# A nanobody against an archaeal glutaredoxin domain

The starting design was a 115-residue nanobody (VHH) that sat against a group of loops on a glutaredoxin domain-containing protein from Archaea, making contact through all three CDRs and part of its framework. The structures and outcomes reported here are computed predictions that, however plausible, have not been checked by experiment.

Target sequence: MRSTGSSRAASVMARTSSMATSESGRRHGTRRTRPLSRVREYLESADTDFLFFSQTVCPYCTLATRTLEAHGLSYTEVNLDRHEGLREAVVAETKHRTVPILFDLRGEEPVFVGGSDHLLDYL

Starting nanobody: QVQLVESGGALVQPGGSLRLSCAASGFTSPILASRWYRQAPGKEREWVAGMIYFGGRTSYEDSVKGRFTISRDDARNTVYLQMNSLKPEDTAVYYCNVESDGQYWGQGTQVTVSS

The predicted pose of the binder on its target:
Amino acid sequence: MRSTGSSRAASVMARTSSMATSESGRRHGTRRTRPLSRVREYLESADTDFLFFSQTVCPYCTLATRTLEAHGLSYTEVNLDRHEGLREAVVAETKHRTVPILFDLRGEEPVFVGGSDHLLDYL
Amino acid sequence: QVQLVESGGALVQPGGSLRLSCAASGFTSPILASRWYRQAPGKEREWVAGMIYFGGRTSYEDSVKGRFTISRDDARNTVYLQMNSLKPEDTAVYYCNVESDGQYWGQGTQVTVSS
Repeated sequence: MRSTGSSRAASVMARTSSMATSESGRRHGTRRTRPLSRVREYLESADTDFLFFSQTVCPYCTLATRTLEAHGLSYTEVNLDRHEGLREAVVAETKHRTVPILFDLRGEEPVFVGGSDHLLDYL
Repeated sequence: QVQLVESGGALVQPGGSLRLSCAASGFTSPILASRWYRQAPGKEREWVAGMIYFGGRTSYEDSVKGRFTISRDDARNTVYLQMNSLKPEDTAVYYCNVESDGQYWGQGTQVTVSS
């Protein structure tokens, strides 16, 4: 029986070069054919290098924050227990069912990294 | 398949005690953490207590500290919530959450504290 719901490759967006679709000098709303997802709103509102979604009592969140701090990277934590329905939205978009759920915000588009073990390999 | 079955919810008077159980079965990966949440009618679900399995660290929401205790029995693969000095505001459906290779939720057990 498979133990996992999804692999690390299931990202919000493929992190590849396909993220480049720039714009005409405006950031938000230029694509407008669809509204931002709830998850995307959190990602776009953060001004740090990384964002991760957490839960109260998080076995691997300290590993994630220590890793980011060791690399001099800033981060925003969003605790899913304080935002009704957000856990389900994040899981639907990422297929990642454990916490933390990390995103790299340094580029033009957020890159879904995965959990703390994926972060170690990512950096 | 993973199953979590909560039990032990009941109607009790203020000041009373209850022990909730969350029996886990079907896990093929180690359990990393267990948590209890509760949801009163018309309110958002809130975290109550949790435990990280390696190291055994526990933590509690402020309103239940000193009254509630999370524990586990590894032989029975069961997580408990001992609830003492119960108050009407503890009335809620209590849910077990277990994290291993994913997160799993039980269907809940009703606790009602009423005079």

Residues are numbered sequentially along each chain, rather than by an antibody numbering scheme.

Much of the interface surrounded the target loop from Gln55 to Tyr60. The nanobody's Leu32, Ala33 and Phe54 covered the target's Pro59, with Leu32 and Phe54 also reaching its Tyr60. Nanobody Ile52 lay against target Val57 and Pro59, and framework Trp47 against target Thr56 and Val57. Arg35 of CDR1 touched target Gln55 and Val57 and hydrogen bonded to the backbone of Thr56 and Val57.

Framework Tyr37 formed hydrogen bonds with the target's Gln55 and Asp81. From CDR3, Glu99 and Gln103 engaged the target loop from Arg97 to Val99, and Gln103 also bonded to target Gln55. Two pairs of like charges lay close together: nanobody Glu44 with target Glu84, and nanobody Arg45 with target Arg87.

Each design below was made from the incumbent, the best design up to that point, and compared with it.

## 1. Y104K

The CDR3 mutation Y104K was predicted to be harmful. Tyr104 had made no persistent contact with the target, yet with lysine in its place the nanobody could not be positioned reliably. Direct contacts do not explain this. The aromatic ring may have supported CDR3, or the added positive charge may have been unwelcome near the target's arginines. The starting design remained the incumbent.

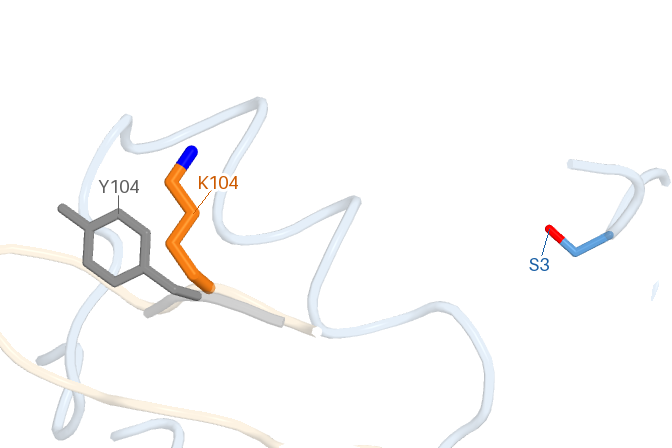
Y104K near the target's Ser3, with the old side chain in gray, the new one in orange and the target in blue. Throughout, dashed lines are the polar contacts of just the one model drawn; the text counts only contacts that most of the models share.

## 2. G102D

With G102D, also in CDR3, computed binding went up. Gly102 had only grazed the target's Arg97 and Thr98, whereas aspartate rested against Arg97 and formed a salt bridge with it. That charge pair probably outweighed the contacts lost elsewhere: the bond from nanobody Arg35 to the target's Thr56 backbone, the contact of nanobody Phe54 with target Pro59, and a backbone hydrogen bond between nanobody Gln103 and target Arg97. This design became the incumbent.

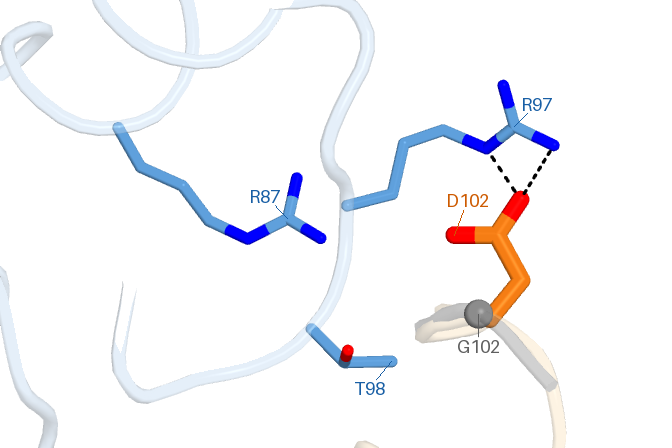
G102D beside the target's Arg87, Arg97 and Thr98.

## 3. D102Q

Replacing the new aspartate with glutamine, D102Q, was predicted to diminish binding. Glutamine still lay against the target's Arg97, but its neutral amide could not form a salt bridge. Since contact survived while the charge pair did not, the comparison suggested that the negative charge mattered more than simply filling the space. Asp102 was kept.

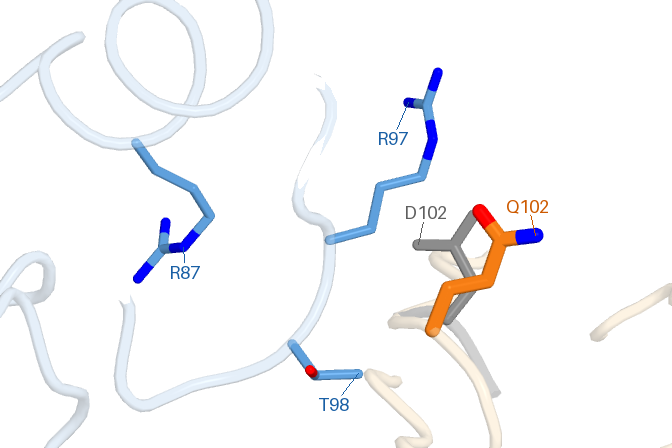
D102Q with the target's Arg87, Arg97 and Thr98.

## 4. S59L

In CDR2, S59L was predicted to be helpful. Serine had brushed the target's Val57, and leucine made similarly light contact with both Thr56 and Val57. Meanwhile, nanobody Glu99 lost its hydrogen bond to the backbone of target Val99. A nonpolar side chain may have better shielded this edge of the interface, although such faint contacts do not fully account for the gain. The incumbent now carried G102D+S59L.

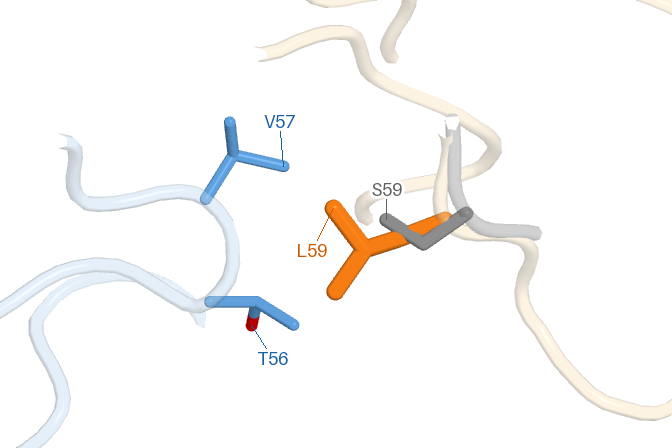
S59L next to the target's Thr56 and Val57.

## 5. S34R

Computed binding went down sharply with S34R in CDR1. Ser34 had lightly touched the target's Val57, while arginine found no lasting partner on the target.

The effects appeared around it. Nanobody Trp47 lost contact with target Asp81, Ile52 with target Val57, and Gln103 lost a hydrogen bond to target Arg87 that was present in the incumbent. In exchange, nanobody Arg35 regained its contacts with target Gln55 and the Thr56 backbone, and Leu59 settled against target Val57. The long, charged side chain probably disturbed the nanobody's own packing, and it was not retained.

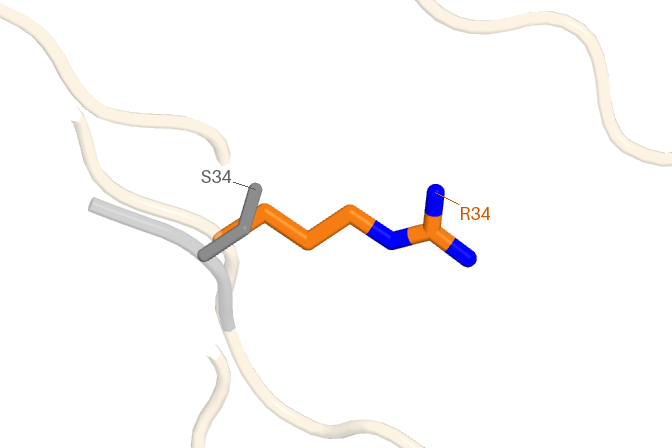
S34R, with no target residue near enough to be drawn.

## 6. Q103D

Q103D, in CDR3, was predicted to be very harmful. Glutamine had rested against the target's Arg87 and hydrogen bonded to both that residue and Gln55. Aspartate formed a salt bridge with Arg87 but gave up the link to Gln55.

A glutamine amide can both donate and accept hydrogen bonds, while the shorter carboxylate can only accept them. The ability to join two parts of the target was apparently worth more here than a charge pair, and Gln103 stayed.

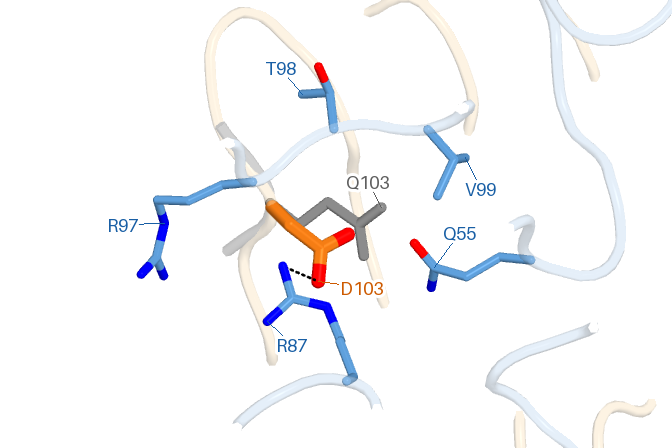
Q103D among the target's Gln55, Arg87, Arg97, Thr98 and Val99.

## 7. L59F

Enlarging the CDR2 leucine with L59F lowered computed binding. Phenylalanine made firmer contact with the target's Val57 than leucine had. Nanobody Arg35 also recovered its contacts with target Gln55 and the Thr56 backbone, and Glu99 its bond to the target's Val99 backbone, but nanobody Trp47 lost contact with target Asp81.

These mostly added contacts offer no clear reason for the decline. The rigid ring may have fitted less comfortably than leucine, which the incumbent kept.

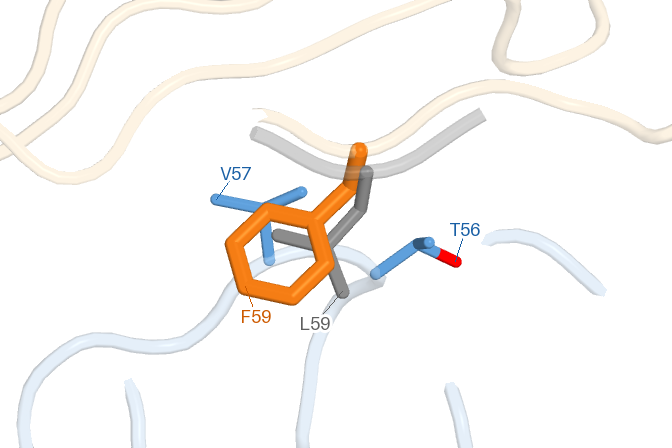
L59F alongside the target's Thr56 and Val57.

## 8. E99D

The conservative CDR3 mutation E99D was predicted to diminish binding. Glutamate had lain against the target's Thr98, whereas aspartate, one methylene shorter, only skimmed its Pro59 and Val99. The nanobody shifted: its Trp47 left target Asp81, its Arg35 gained contacts with target Gln55 and the Thr56 backbone, and its Leu59 pressed against target Val57. Because the charge was unchanged, lost reach was the likely cause. Glu99 was retained.

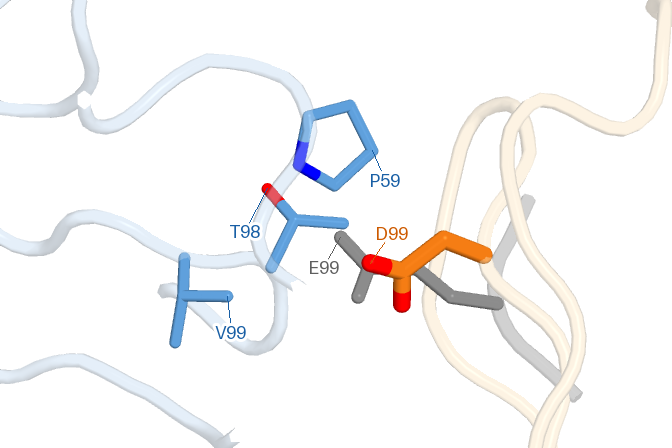
E99D with the target's Pro59, Thr98 and Val99.

## 9. R35F

A large drop in computed binding followed R35F in CDR1. Arg35 had rested against the target's Val57 and hydrogen bonded to its backbone. With phenylalanine, no dependable arrangement of the complex emerged. An aromatic ring offers nonpolar surface but no comparable hydrogen bond donor, so the mutation probably removed an anchor on the target loop. The incumbent was unchanged.

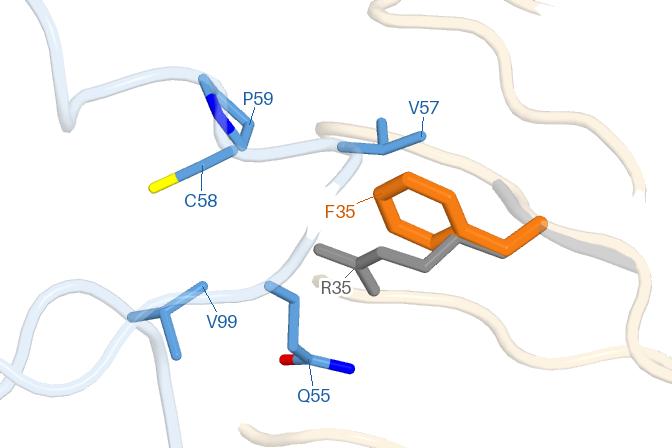
R35F, with the variant laid onto the incumbent's pose near the target's Gln55, Val57, Cys58, Pro59 and Val99.

## 10. Q103Y

Tyrosine at position 103, Q103Y, was predicted to diminish binding greatly. It kept a hydrogen bond to the target's Gln55, lay against its Arg97 and Thr98, and bonded to its Val99 backbone, but no longer engaged Arg87.

The nanobody shifted as well. Its Tyr37 lost the bond to target Gln55, its Trp47 left target Asp81, and its Glu99 moved from target Thr98 to Pro59. The ring seemed to gain contacts at its neighbors' expense. Neither aspartate nor tyrosine had held both of glutamine's partners, and Gln103 again stayed.

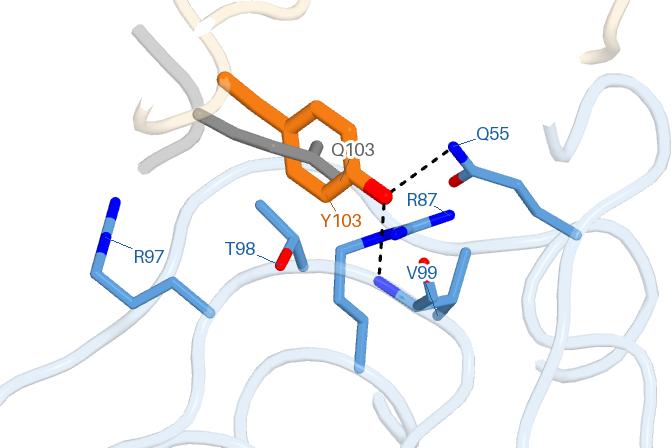
Q103Y among the target's Gln55, Arg87, Arg97, Thr98 and Val99.

## 11. G50Y

G50Y, in CDR2, was predicted to be severely harmful. Gly50 had been in slight contact with the target's Val57, and the tyrosine variant could not be placed on the target with any certainty. A glycine so near the target may leave room for the target's own side chain, in which case a bulky ring would obstruct the approach. The mutation was dropped.

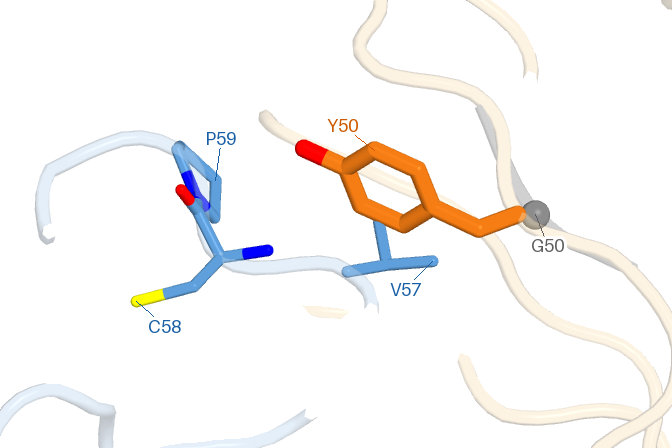
G50Y, with the variant laid onto the incumbent's pose beside the target's Val57, Cys58 and Pro59.

## 12. R35L

With R35L, computed binding fell steeply. The nanobody adopted a different pose, in which leucine lay against the target's Pro59 and Tyr60, and the arginine's grip on target Val57 was gone. An aromatic and an aliphatic replacement had now both disrupted the original arrangement. This supported the inference that arginine's reach and backbone hydrogen bond helped to position the nanobody, and Arg35 was kept.

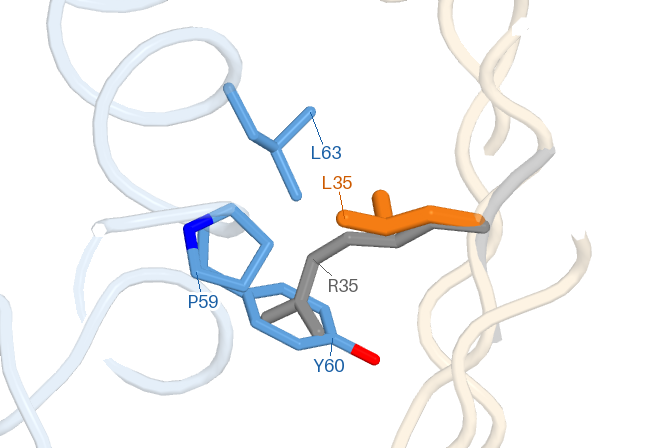
R35L, with the old binder laid onto the new pose near the target's Pro59, Tyr60 and Leu63.

## 13. A33L

The CDR1 mutation A33L was predicted to be strongly harmful. Leucine touched the target's Pro59 just as alanine had, gaining no new partner. Elsewhere, nanobody Trp47 lost target Asp81, while Arg35 gained target Gln55 and the Thr56 backbone, and Leu59 gained firmer contact with target Val57.

The same exchange had accompanied milder declines, so it does not explain the size of this one. A methyl group may already have filled the space against the proline. Ala33 remained in the incumbent.

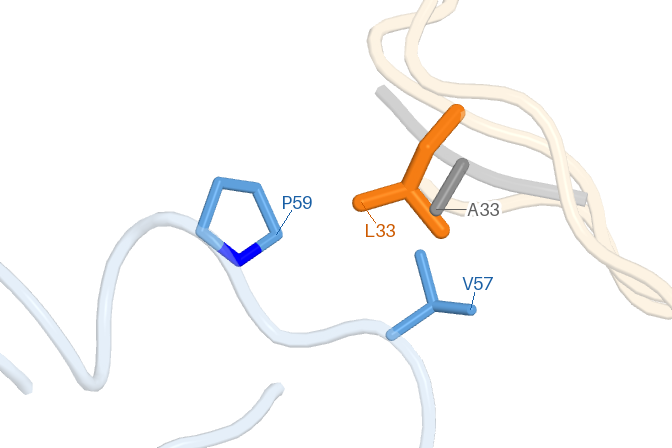
A33L beside the target's Val57 and Pro59.

## 14. F54M

F54M, in CDR2, was predicted to be harmless, leaving computed binding about level. Phenylalanine had lain against the target's Pro59 and Tyr60, while methionine maintained no regular contact. Aromatic rings often pair well with proline and tyrosine, but this pairing apparently contributed little. With no gain from the change, the incumbent kept Phe54.

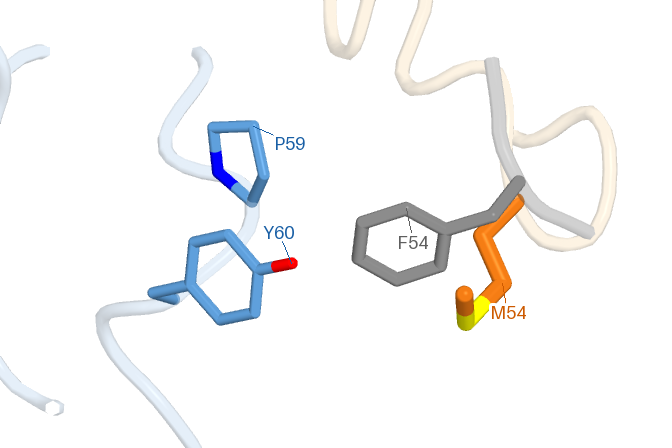
F54M with the target's Pro59 and Tyr60.

## 15. G50S

Computed binding went down markedly with G50S. The nanobody took up another pose, and where glycine had grazed the target's Val57, serine hydrogen bonded to the target's Glu41, outside the original site. Since a small side chain and a large one had both upset the complex, position 50 appeared to need either the clearance or the backbone freedom of glycine. The incumbent stood.

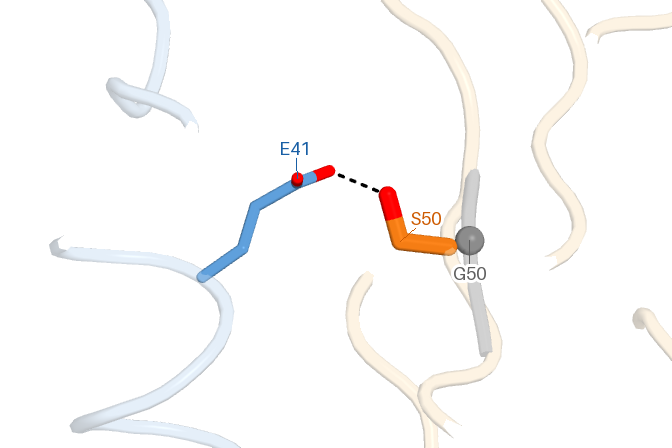
G50S, with the old binder laid onto the new pose by the target's Glu41.

## 16. L32D

In CDR1, L32D was predicted to diminish binding substantially. In the incumbent, Leu32 made only glancing contact with the target's Pro59 and Tyr60. The aspartate variant sat differently, with the new residue against the target's His83. A carboxylate is costly to shield from water beside nonpolar rings, which may explain why so light a contact was so sensitive, though a change in the shape of CDR1 was also possible. Leu32 was retained.

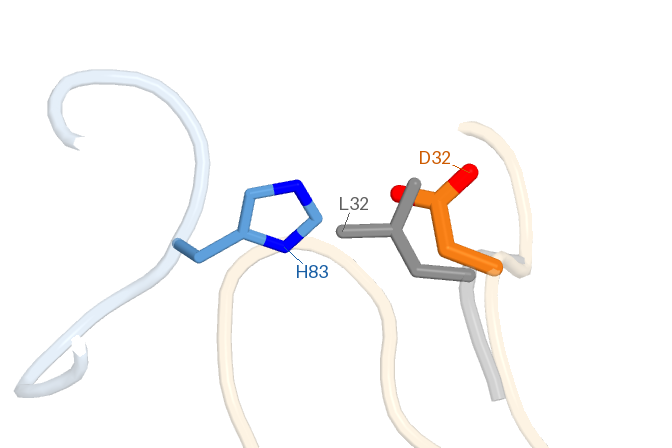
L32D, with the old binder laid onto the new pose by the target's His83.

## The final design

The best design overall was G102D+S59L, reached in design 4. Its predicted binding was far better than that of the start, and its interface was modelled with confidence.

Final nanobody: QVQLVESGGALVQPGGSLRLSCAASGFTSPILASRWYRQAPGKEREWVAGMIYFGGRTLYEDSVKGRFTISRDDARNTVYLQMNSLKPEDTAVYYCNVESDDQYWGQGTQVTVSS

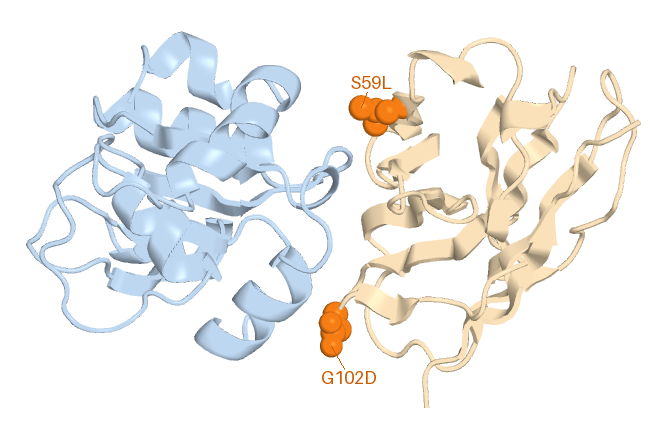
The whole final complex, with the target in pale blue, the nanobody in pale orange and the side chains that differ from the start as orange spheres.

## What the target favors

The predictions favor a nanobody that holds the target's Gln55 to Tyr60 loop while also engaging its Arg87 and Arg97. Three polar positions on the nanobody stand out: Arg35 to bond to the target's Val57 backbone, Gln103 to link target Gln55 and Arg87, and a negative charge at 102 to pair with target Arg97. Nanobody Glu99 appears to need its full length to reach target Thr98. Nanobody Tyr37, Trp47 and Ile52 complete the interface, although they were never varied.

Near the target's Val57 and Pro59, the predictions favor small or moderate nanobody side chains: glycine at 50, alanine at 33, serine at 34, and leucine at 32 and 59. Position 54 tolerates methionine, while Tyr104 is worth keeping despite its lack of steady contact.

They argue against adding bulk at nanobody positions 33, 34 and 50, placing an acid at 32, or making position 35 hydrophobic. They also discourage trading a residue that links two target partners for a single salt bridge, or judging a mutation by the number of contacts it adds.